Researcher: The surface this nanobody covers is a patch of strands and adjoining loops on a bacterial (R)-specific enoyl-CoA hydratase.

The target is: MNKNLSRFDALRIDDSASVTRSFDRQALRDWCQLAHIAAEWPEVPEPLIAGLFSYLLGEELPGHGTNYLKQHMQFHAPAQVDEPLTATVTVTRLRDDKALVNLETRCTGAGGRLICEGDALVLFQC

The starting binder is: QVQLQESGGGLVQAGGSLRLSCAASGSTRSIINMGWYRQAPGKQREFVAISHGGDAEYAGSVKGRFTISRDNAKNTVYLQMNSLEPEDTAVYYCNVLTPRDAYWGQGTQVTVSA

Folding the sequences together gives this model.
């Protein structure tokens, strides 16, 4: 057998990856400083939560070589300072002819309370 | 479906230690994280500790005194509680997260007397 299998070919529907992280008040202040926002934010900014999905897609699933094409996010509740947040991405569709991967994205807070849900479309040419 | 069984609660004097256990059974392959929450009389349930992969997160009030650990072969999470204070008195609940659901145990009472 002389076939070389791509990393794309190793992907399966329902593959998932997750990370759990909290953001303290200093992390929120640092983000405001970077974004040139003068007012303090009372809750975790949406971009920090989106960053958890970007981390997962680029480092875990599909991993290095992933290009983020599209995302939709719907927020159901704010995430609080110091709350344990779990972000999960799950493969829902694979199109190997175009190297496209669809994923469900979800972020849950303490006790599994739903913070946001959505989906992502990525290009994975590996 | 995941079923959870907590154990290890009880009465202890201030300064003492307890170790809580929570065993998961059922559809355990999809478990993302396991953790502990607590509820004191008249208060809302609050986060204590969570274990995900090789990492742990703790509430500020328990950092340095409590340690969460996980035995993946037994699908069991532990909470080692040291230097207990009367303010730690609560019902302690195990929580398990899967991609689409969260599960709670029935709770175990911890009482810390002065």
């Amino acid at each position: 057998m002389n076939k070389n299998l791509s990393r794309f070919d190793a992907l399966r529907i329902d593959d998932s990856a997750s990370v759990t992280r909290s953001f303290d008040r200093q992390a929120l202040r640092d983000w405001c400083q970077l974004a040139h926002i003068a007012a303090e934010w009372p809750e975790v900014p949406e971009p920090l939560i989106a960053g958890l999905f970007s981390y997962l897609l680029g480092e875990e699933l599909p991993g290095h070589g992933t290009n983020y094409l599209k995302q939709h996010m719907q927020f159901h509740a704010p995430a609080q300072v110091d709350e344990p947040l779990t972000a999960t991405v799950t493969v829902t569709r694979l199109r190997d002819d175009k190297a496209l991967v669809n994923l469900e994205t979800r972020c849950t807070g303490a006790g599994g309370r739903l913070i946001c849900e959505g989906d992502a479309l990525v290009l994975f040419q590996c | 479906q995941v079923q959870l069984q907590e154990s290890g609660g009880g009465l202890v004097q201030a300064g003492g230690s307890l170790r809580l256990s929570c065993a998961a059974s059922g559809s355990t392959r999809s478990i993302i994280n396991m953790g502990w929450y607590r509820q004191a009389p008249g208060k809302q349930r609050e986060f204590v500790a969570i274990s995900h992969g090789g990492d742990a997160e703790y509430a500020g009030s328990v950092k340095g005194r409590f340690t969460i650990s996980r035995d993946n072969a037994k699908n069991t999470v532990y909470l080692q509680m040291n230097s207990l204070e009367p303010e730690d008195t609560a019902v302690y609940y195990c929580n398990v997260l899967t991609p689409r659901d969260a599960y709670w145990g029935q709770g175990t009472q911890v009482t810390v007397s002065a």

Modeller: All structures and effects here are computed, not measured, and rest on a model's assessment of the interface. Numbering runs sequentially along each chain, without an antibody scheme. Substituted residues are the binder's, and the partners they touch are the target's. Each variant is compared with the template, the best design so far.

Researcher: Ile32 rests on target Ser18 and Thr88, Asn95 on Gly111, and Leu97 on Thr86. Does Ile32Thr+Asn95Asp+Leu97Ile bind more tightly?

Modeller: No, predicted binding is far weaker, with no reliable pose. Burying a charge beside Gly111 may be costly.

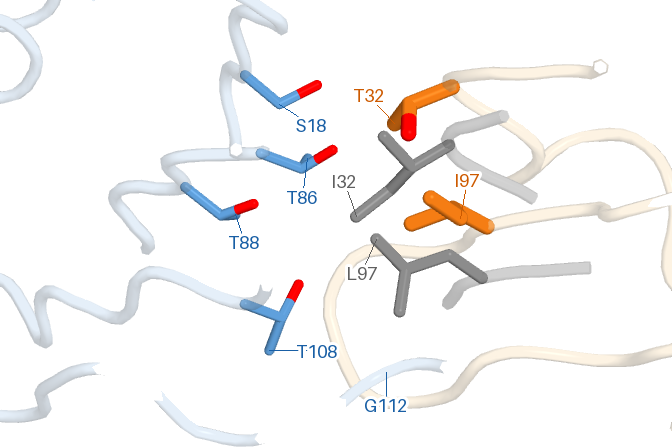
Leu97Ile and Ile32Thr near target Ser18, Thr86 and Thr88, with old side chains gray, new ones orange and target residues blue. Each close-up shows one of several predicted models, with close polar atoms joined by dashes; the discussion ignores those that don't recur across predictions.

Researcher: His52 hydrogen-bonds to Ser18 and lies against Val19 and Thr20, while Ala102 grazes Gly111 and Gly112. Which way does affinity move with Ile32Thr+His52Tyr+Ala102Gln?

Modeller: Sharply downward, in the prediction. The binder's placement becomes uncertain, perhaps because tyrosine crowds the strand.

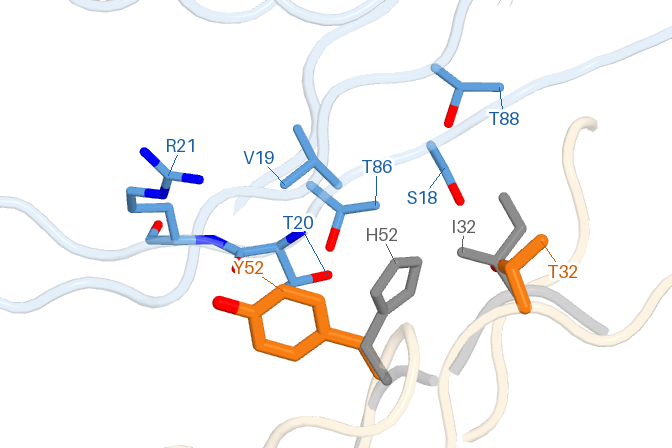
His52Tyr and Ile32Thr, overlaid on the template pose, near target Ser18, Thr20 and Thr88.

Researcher: Does Ile32Tyr+His52Leu, replacing both neighbours of target Ser18, make the binder less effective?

Modeller: Yes, it is predicted to be much less effective. No dependable complex emerges. Leucine cannot supply histidine's hydrogen bond, and tyrosine may be too large.

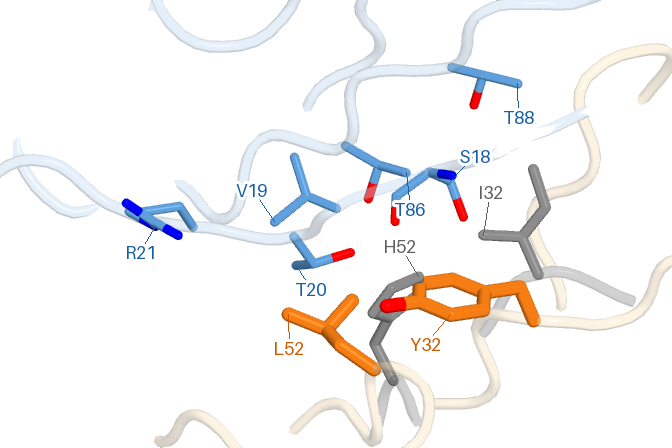
Ile32Tyr and His52Leu, overlaid on the template pose, near target Ser18, Val19 and Thr20.

Researcher: Should Asn95Leu+Leu97Gln, at the CDR3 contacts with Gly111 and Thr86, bind worse?

Modeller: Yes, it is expected to bind far worse. The model cannot place it confidently, possibly because reversing the polar and greasy character of these positions mismatches the surface.

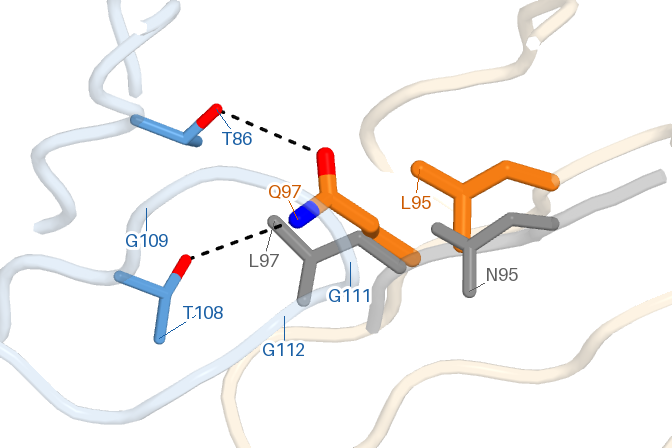
Leu97Gln and Asn95Leu near target Thr86, Gly111 and Gly112.

Researcher: In CDR2, His52 hydrogen-bonds to Ser18 and Glu57 to Ser22. In which direction does His52Asn+Glu57Leu push binding?

Modeller: Upward, as modelled, and this becomes the template. Asn52 has no stable contact, but Leu57 nestles against Ser22 and Pro84. A hydrocarbon side chain plausibly suits the proline ring, though neither substitution is tested alone.

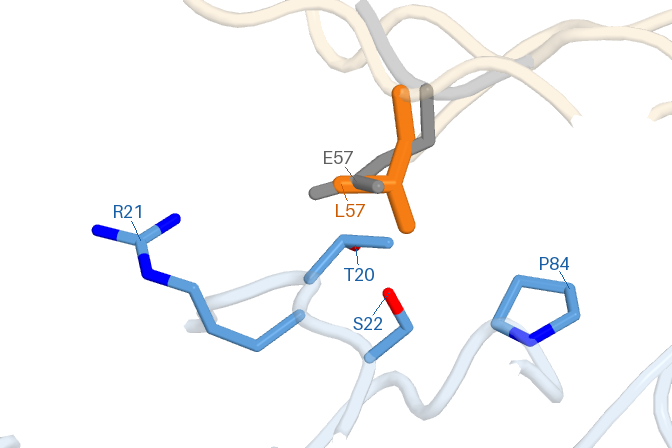
Glu57Leu near target Ser22 and Pro84.

Researcher: Asn33 hydrogen-bonds to Thr20 and Thr86, and Leu97 also touches Thr86. What is the expected effect of Asn33Gln+Leu97Phe?

Modeller: It is expected to diminish binding greatly. The pose is unresolved, and both larger side chains may compete for room over Thr86.

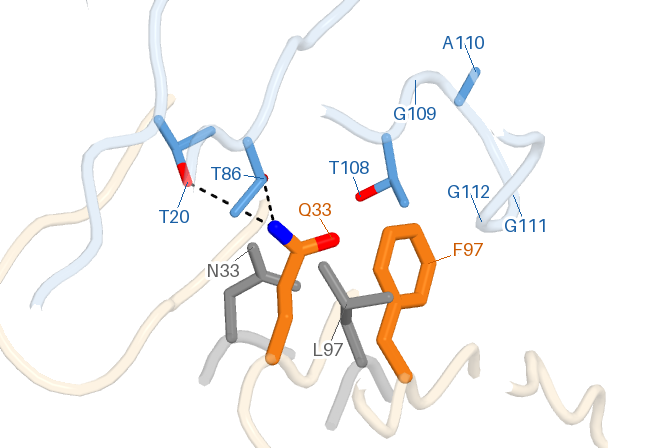
Leu97Phe and Asn33Gln near target Thr20 and Thr86.

Researcher: Ile50 brushes Thr20, Arg100 forms a salt bridge with Glu104, and Ala102 skims the glycines. Does Ile50Arg+Arg100Lys+Ala102Val bind more tightly?

Modeller: No, computed binding is much weaker, without a trustworthy pose. Arg50 may bring unwanted bulk and charge, and lysine may not reach Glu104.

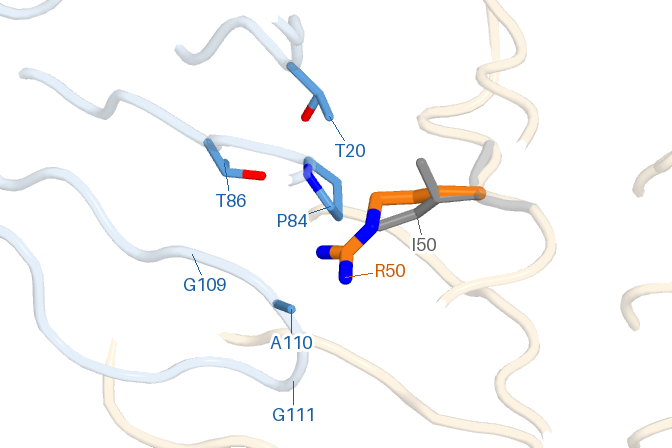
Ile50Arg, overlaid on the template pose, near target Thr20, Pro84 and Thr86.

Researcher: Where does affinity go with Asn33Leu+Ala102Ser, changing the partners of Thr20, Thr86 and the glycines?

Modeller: Predicted affinity falls steeply, and the docking is uncertain. Leucine gives up asparagine's hydrogen bonds and may have the wrong shape to compensate through packing.

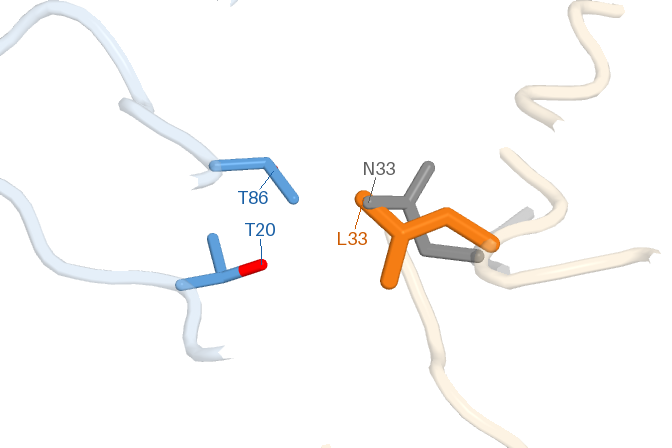
Asn33Leu near target Thr20 and Thr86.

Researcher: Ile50Val+Leu57Phe+Arg100Ile alters the light touch on Thr20, the packing against Ser22 and Pro84, and the salt bridge. Is the binder less effective?

Modeller: Yes, far less by prediction, with no convincing placement. Isoleucine cannot bond to Glu104, which may contribute.

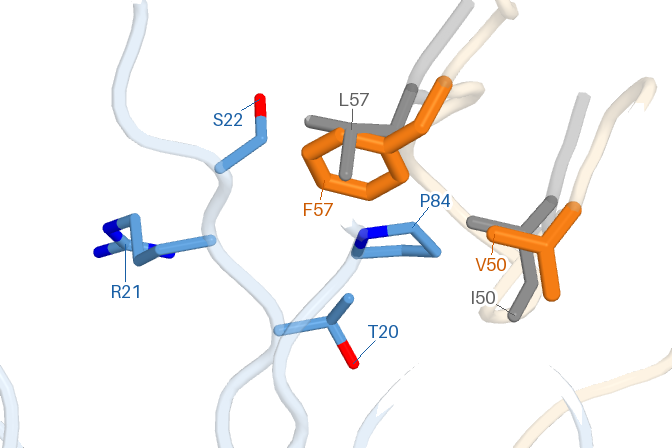
Leu57Phe and Ile50Val near target Thr20, Ser22 and Pro84.

Researcher: Should Leu57Gln+Asn95Tyr, at the contacts with Pro84 and Gly111, bind worse than the template?

Modeller: Yes, much worse, the model suggests. It finds no firm pose, and a ring at 95 could obstruct the close approach that glycine allows.

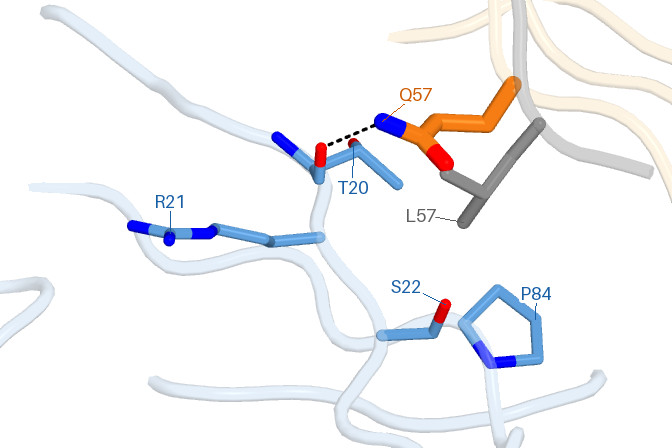
Leu57Gln near target Ser22 and Pro84.

Researcher: Ile32 now only grazes Ser18, Thr86 and Thr88, while Arg100 holds Glu104. Which way does Ile32Tyr+Arg100Asn push binding?

Modeller: Strongly downward, as computed. Neither new residue keeps a contact, and binder Leu97 shifts from Thr86 to Gly112. Asparagine is probably too short to reach Glu104.

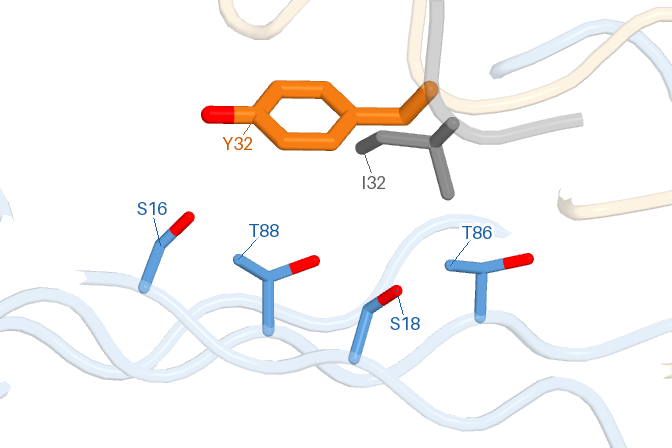
Ile32Tyr near target Ser18, Thr86 and Thr88.

Researcher: Ile50 lightly touches Thr20, as Pro99 does Arg106. What should Ile50Tyr+Pro99Asp do?

Modeller: It is expected to weaken binding greatly. Tyr50 meets Pro84, Asp99 makes a backbone hydrogen bond with Arg106, and binder Leu97 again trades Thr86 for Gly112. These contacts do not explain the loss.

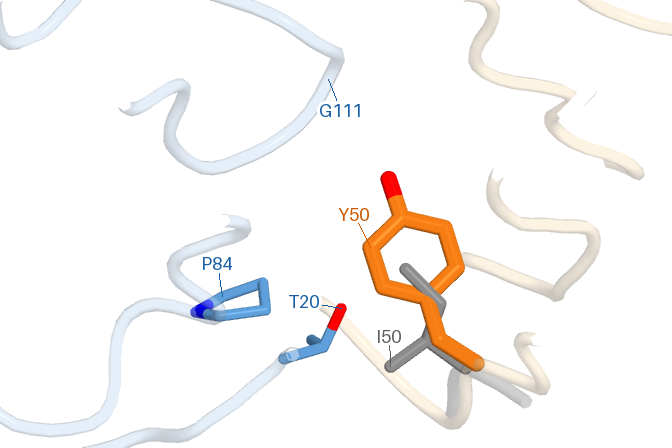
Ile50Tyr near target Thr20 and Pro84.

Researcher: Does Leu57Asn+Arg100Lys, replacing the partners of Pro84 and Glu104, bind more tightly?

Modeller: No, predicted binding is weaker. Asn57 leans on Thr20 and bonds to its backbone, and binder Ile50 reaches Pro84, but Lys100 has no lasting partner. Positive charge alone seems insufficient to hold Glu104.

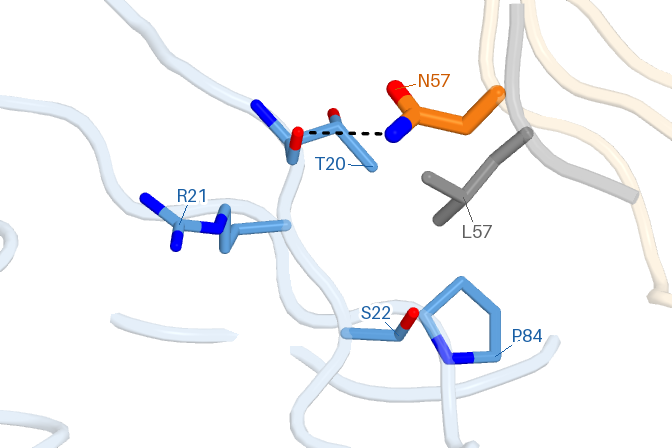
Leu57Asn near target Thr20, Ser22 and Pro84.

Researcher: With Leu57 on Ser22 and Pro84, and Ala102 beside the glycines, how does Leu57Asn+Ala102Tyr move affinity?

Modeller: Far downward in the model, leaving no credible pose. Since the previous variant docks with Asn57, bulk at 102 is a reasonable suspect.

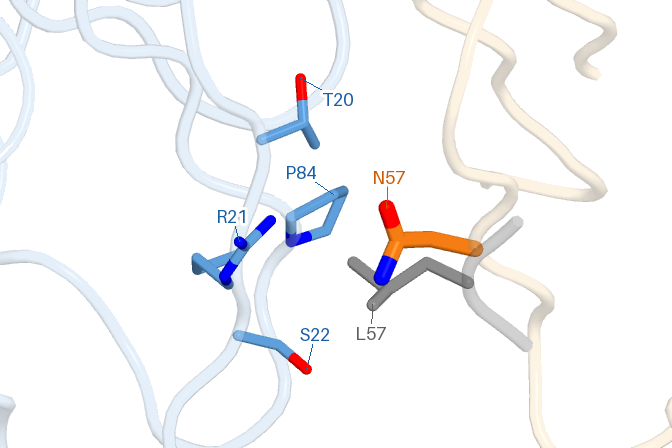
Leu57Asn near target Thr20, Arg21 and Ser22.

Researcher: Asn33 bonds to Thr20 and Thr86, and Arg100 pairs with Glu104. Does Asn33Val+Arg100Tyr make the binder less effective?

Modeller: No, it is predicted to be more effective, and becomes the template. Val33 sits on Thr86, while Tyr100 hydrogen-bonds to Glu104 and lies against it and Arg106. Binder Ile50 gains packing against Thr20 and Pro84, and binder Asn52 bonds to Ser18's backbone, although Leu97 leaves Thr86. Compact valine may fit the flat strands, and tyrosine may add surface while still engaging the glutamate. Their shares cannot be separated.

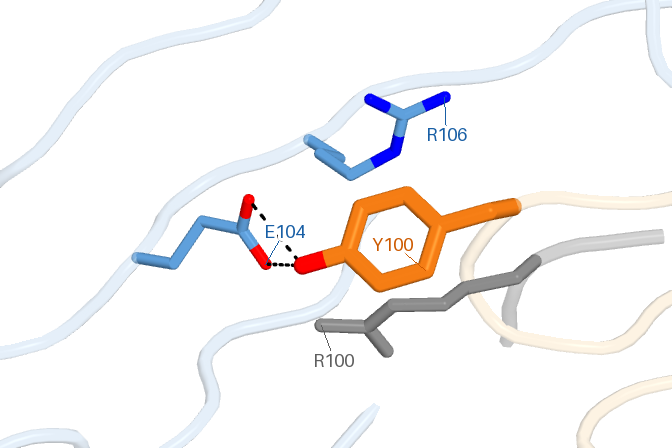
Arg100Tyr near target Glu104 and Arg106.

Researcher: Ile50 now covers Thr20 and Pro84, Leu97 touches Gly112, and Pro99 has a backbone hydrogen bond with Arg106. Should Ile50Val+Leu97Val+Pro99Met bind worse?

Modeller: No, it is expected to bind better, and all three substitutions enter the template. Val50 loosens its contacts, Val97 keeps Gly112, and Met99 retains the backbone bond while spreading over Thr88, Glu104 and Arg106. Binder Leu57 adds Thr20, and binder Asn95 bonds to Gly111's backbone. Methionine's reach may help, and the smaller valines may allow closer seating.

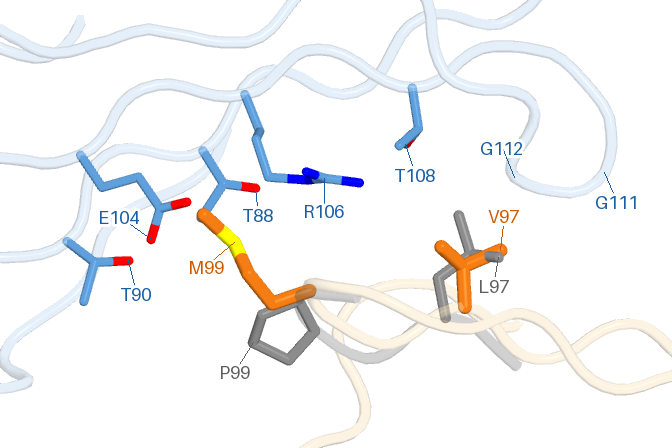
Pro99Met and Leu97Val near target Thr88, Glu104, Arg106 and Gly112.

Researcher: Val33 rests on Thr86, while Asn52 bonds to Ser18 and touches Thr20. In which direction does Val33Tyr+Asn52Phe push binding?

Modeller: Steeply downward, by prediction. No reliable pose remains, probably because the rings lack room against the strands and phenylalanine cannot replace those hydrogen bonds.

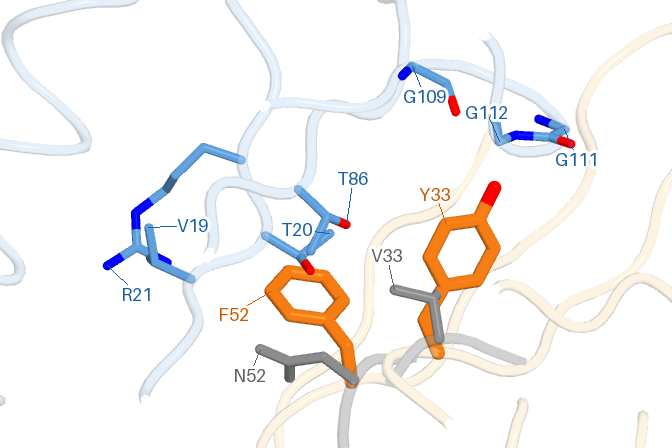
Asn52Phe and Val33Tyr, overlaid on the template pose, near target Val19, Thr20 and Thr86.

Researcher: Which design is best overall?

Modeller: The one carrying Asn33Val+Ile50Val+His52Asn+Glu57Leu+Leu97Val+Pro99Met+Arg100Tyr. Its interface is confidently modelled, and its predicted binding is far better than the starting binder's.

Its sequence is: QVQLQESGGGLVQAGGSLRLSCAASGSTRSIIVMGWYRQAPGKQREFVAVSNGGDALYAGSVKGRFTISRDNAKNTVYLQMNSLEPEDTAVYYCNVVTMYDAYWGQGTQVTVSA

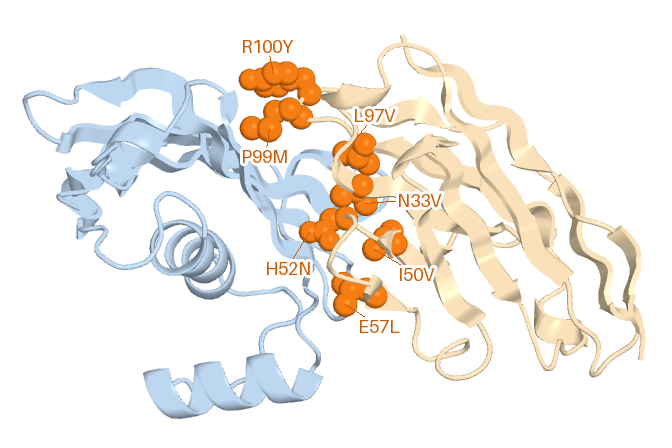
The whole final complex, with the target pale blue, the binder pale orange and side chains that differ from the start as orange spheres.

Researcher: What does this target want from a binder?

Modeller: The predictions favor compact side chains against the strands: binder Val33 on Thr86, Asn52 bonding to Ser18, and Val97 on Gly112, with Ile32 kept on Thr88. They favor broader packing elsewhere, with binder Leu57 spanning Thr20 to Ser22 and Pro84, and Met99 and Tyr100 covering Glu104 and Arg106. Position 100 seems to need both reach and a hydrogen-bond donor.

Unchanged binder residues complete the interface. Tyr37, Asn95 and Trp104 surround Gly111, Phe47 meets Pro84, and Asp55 forms a salt bridge with Arg21.

The predictions disfavor side chains larger than valine or asparagine at binder position 33, bulky hydrophobic ones at 52, arginine or tyrosine at 50, polar amides at 57, and the replacements tried at 32, 95 and 102. Because every variant combines substitutions, each of these preferences remains an inference.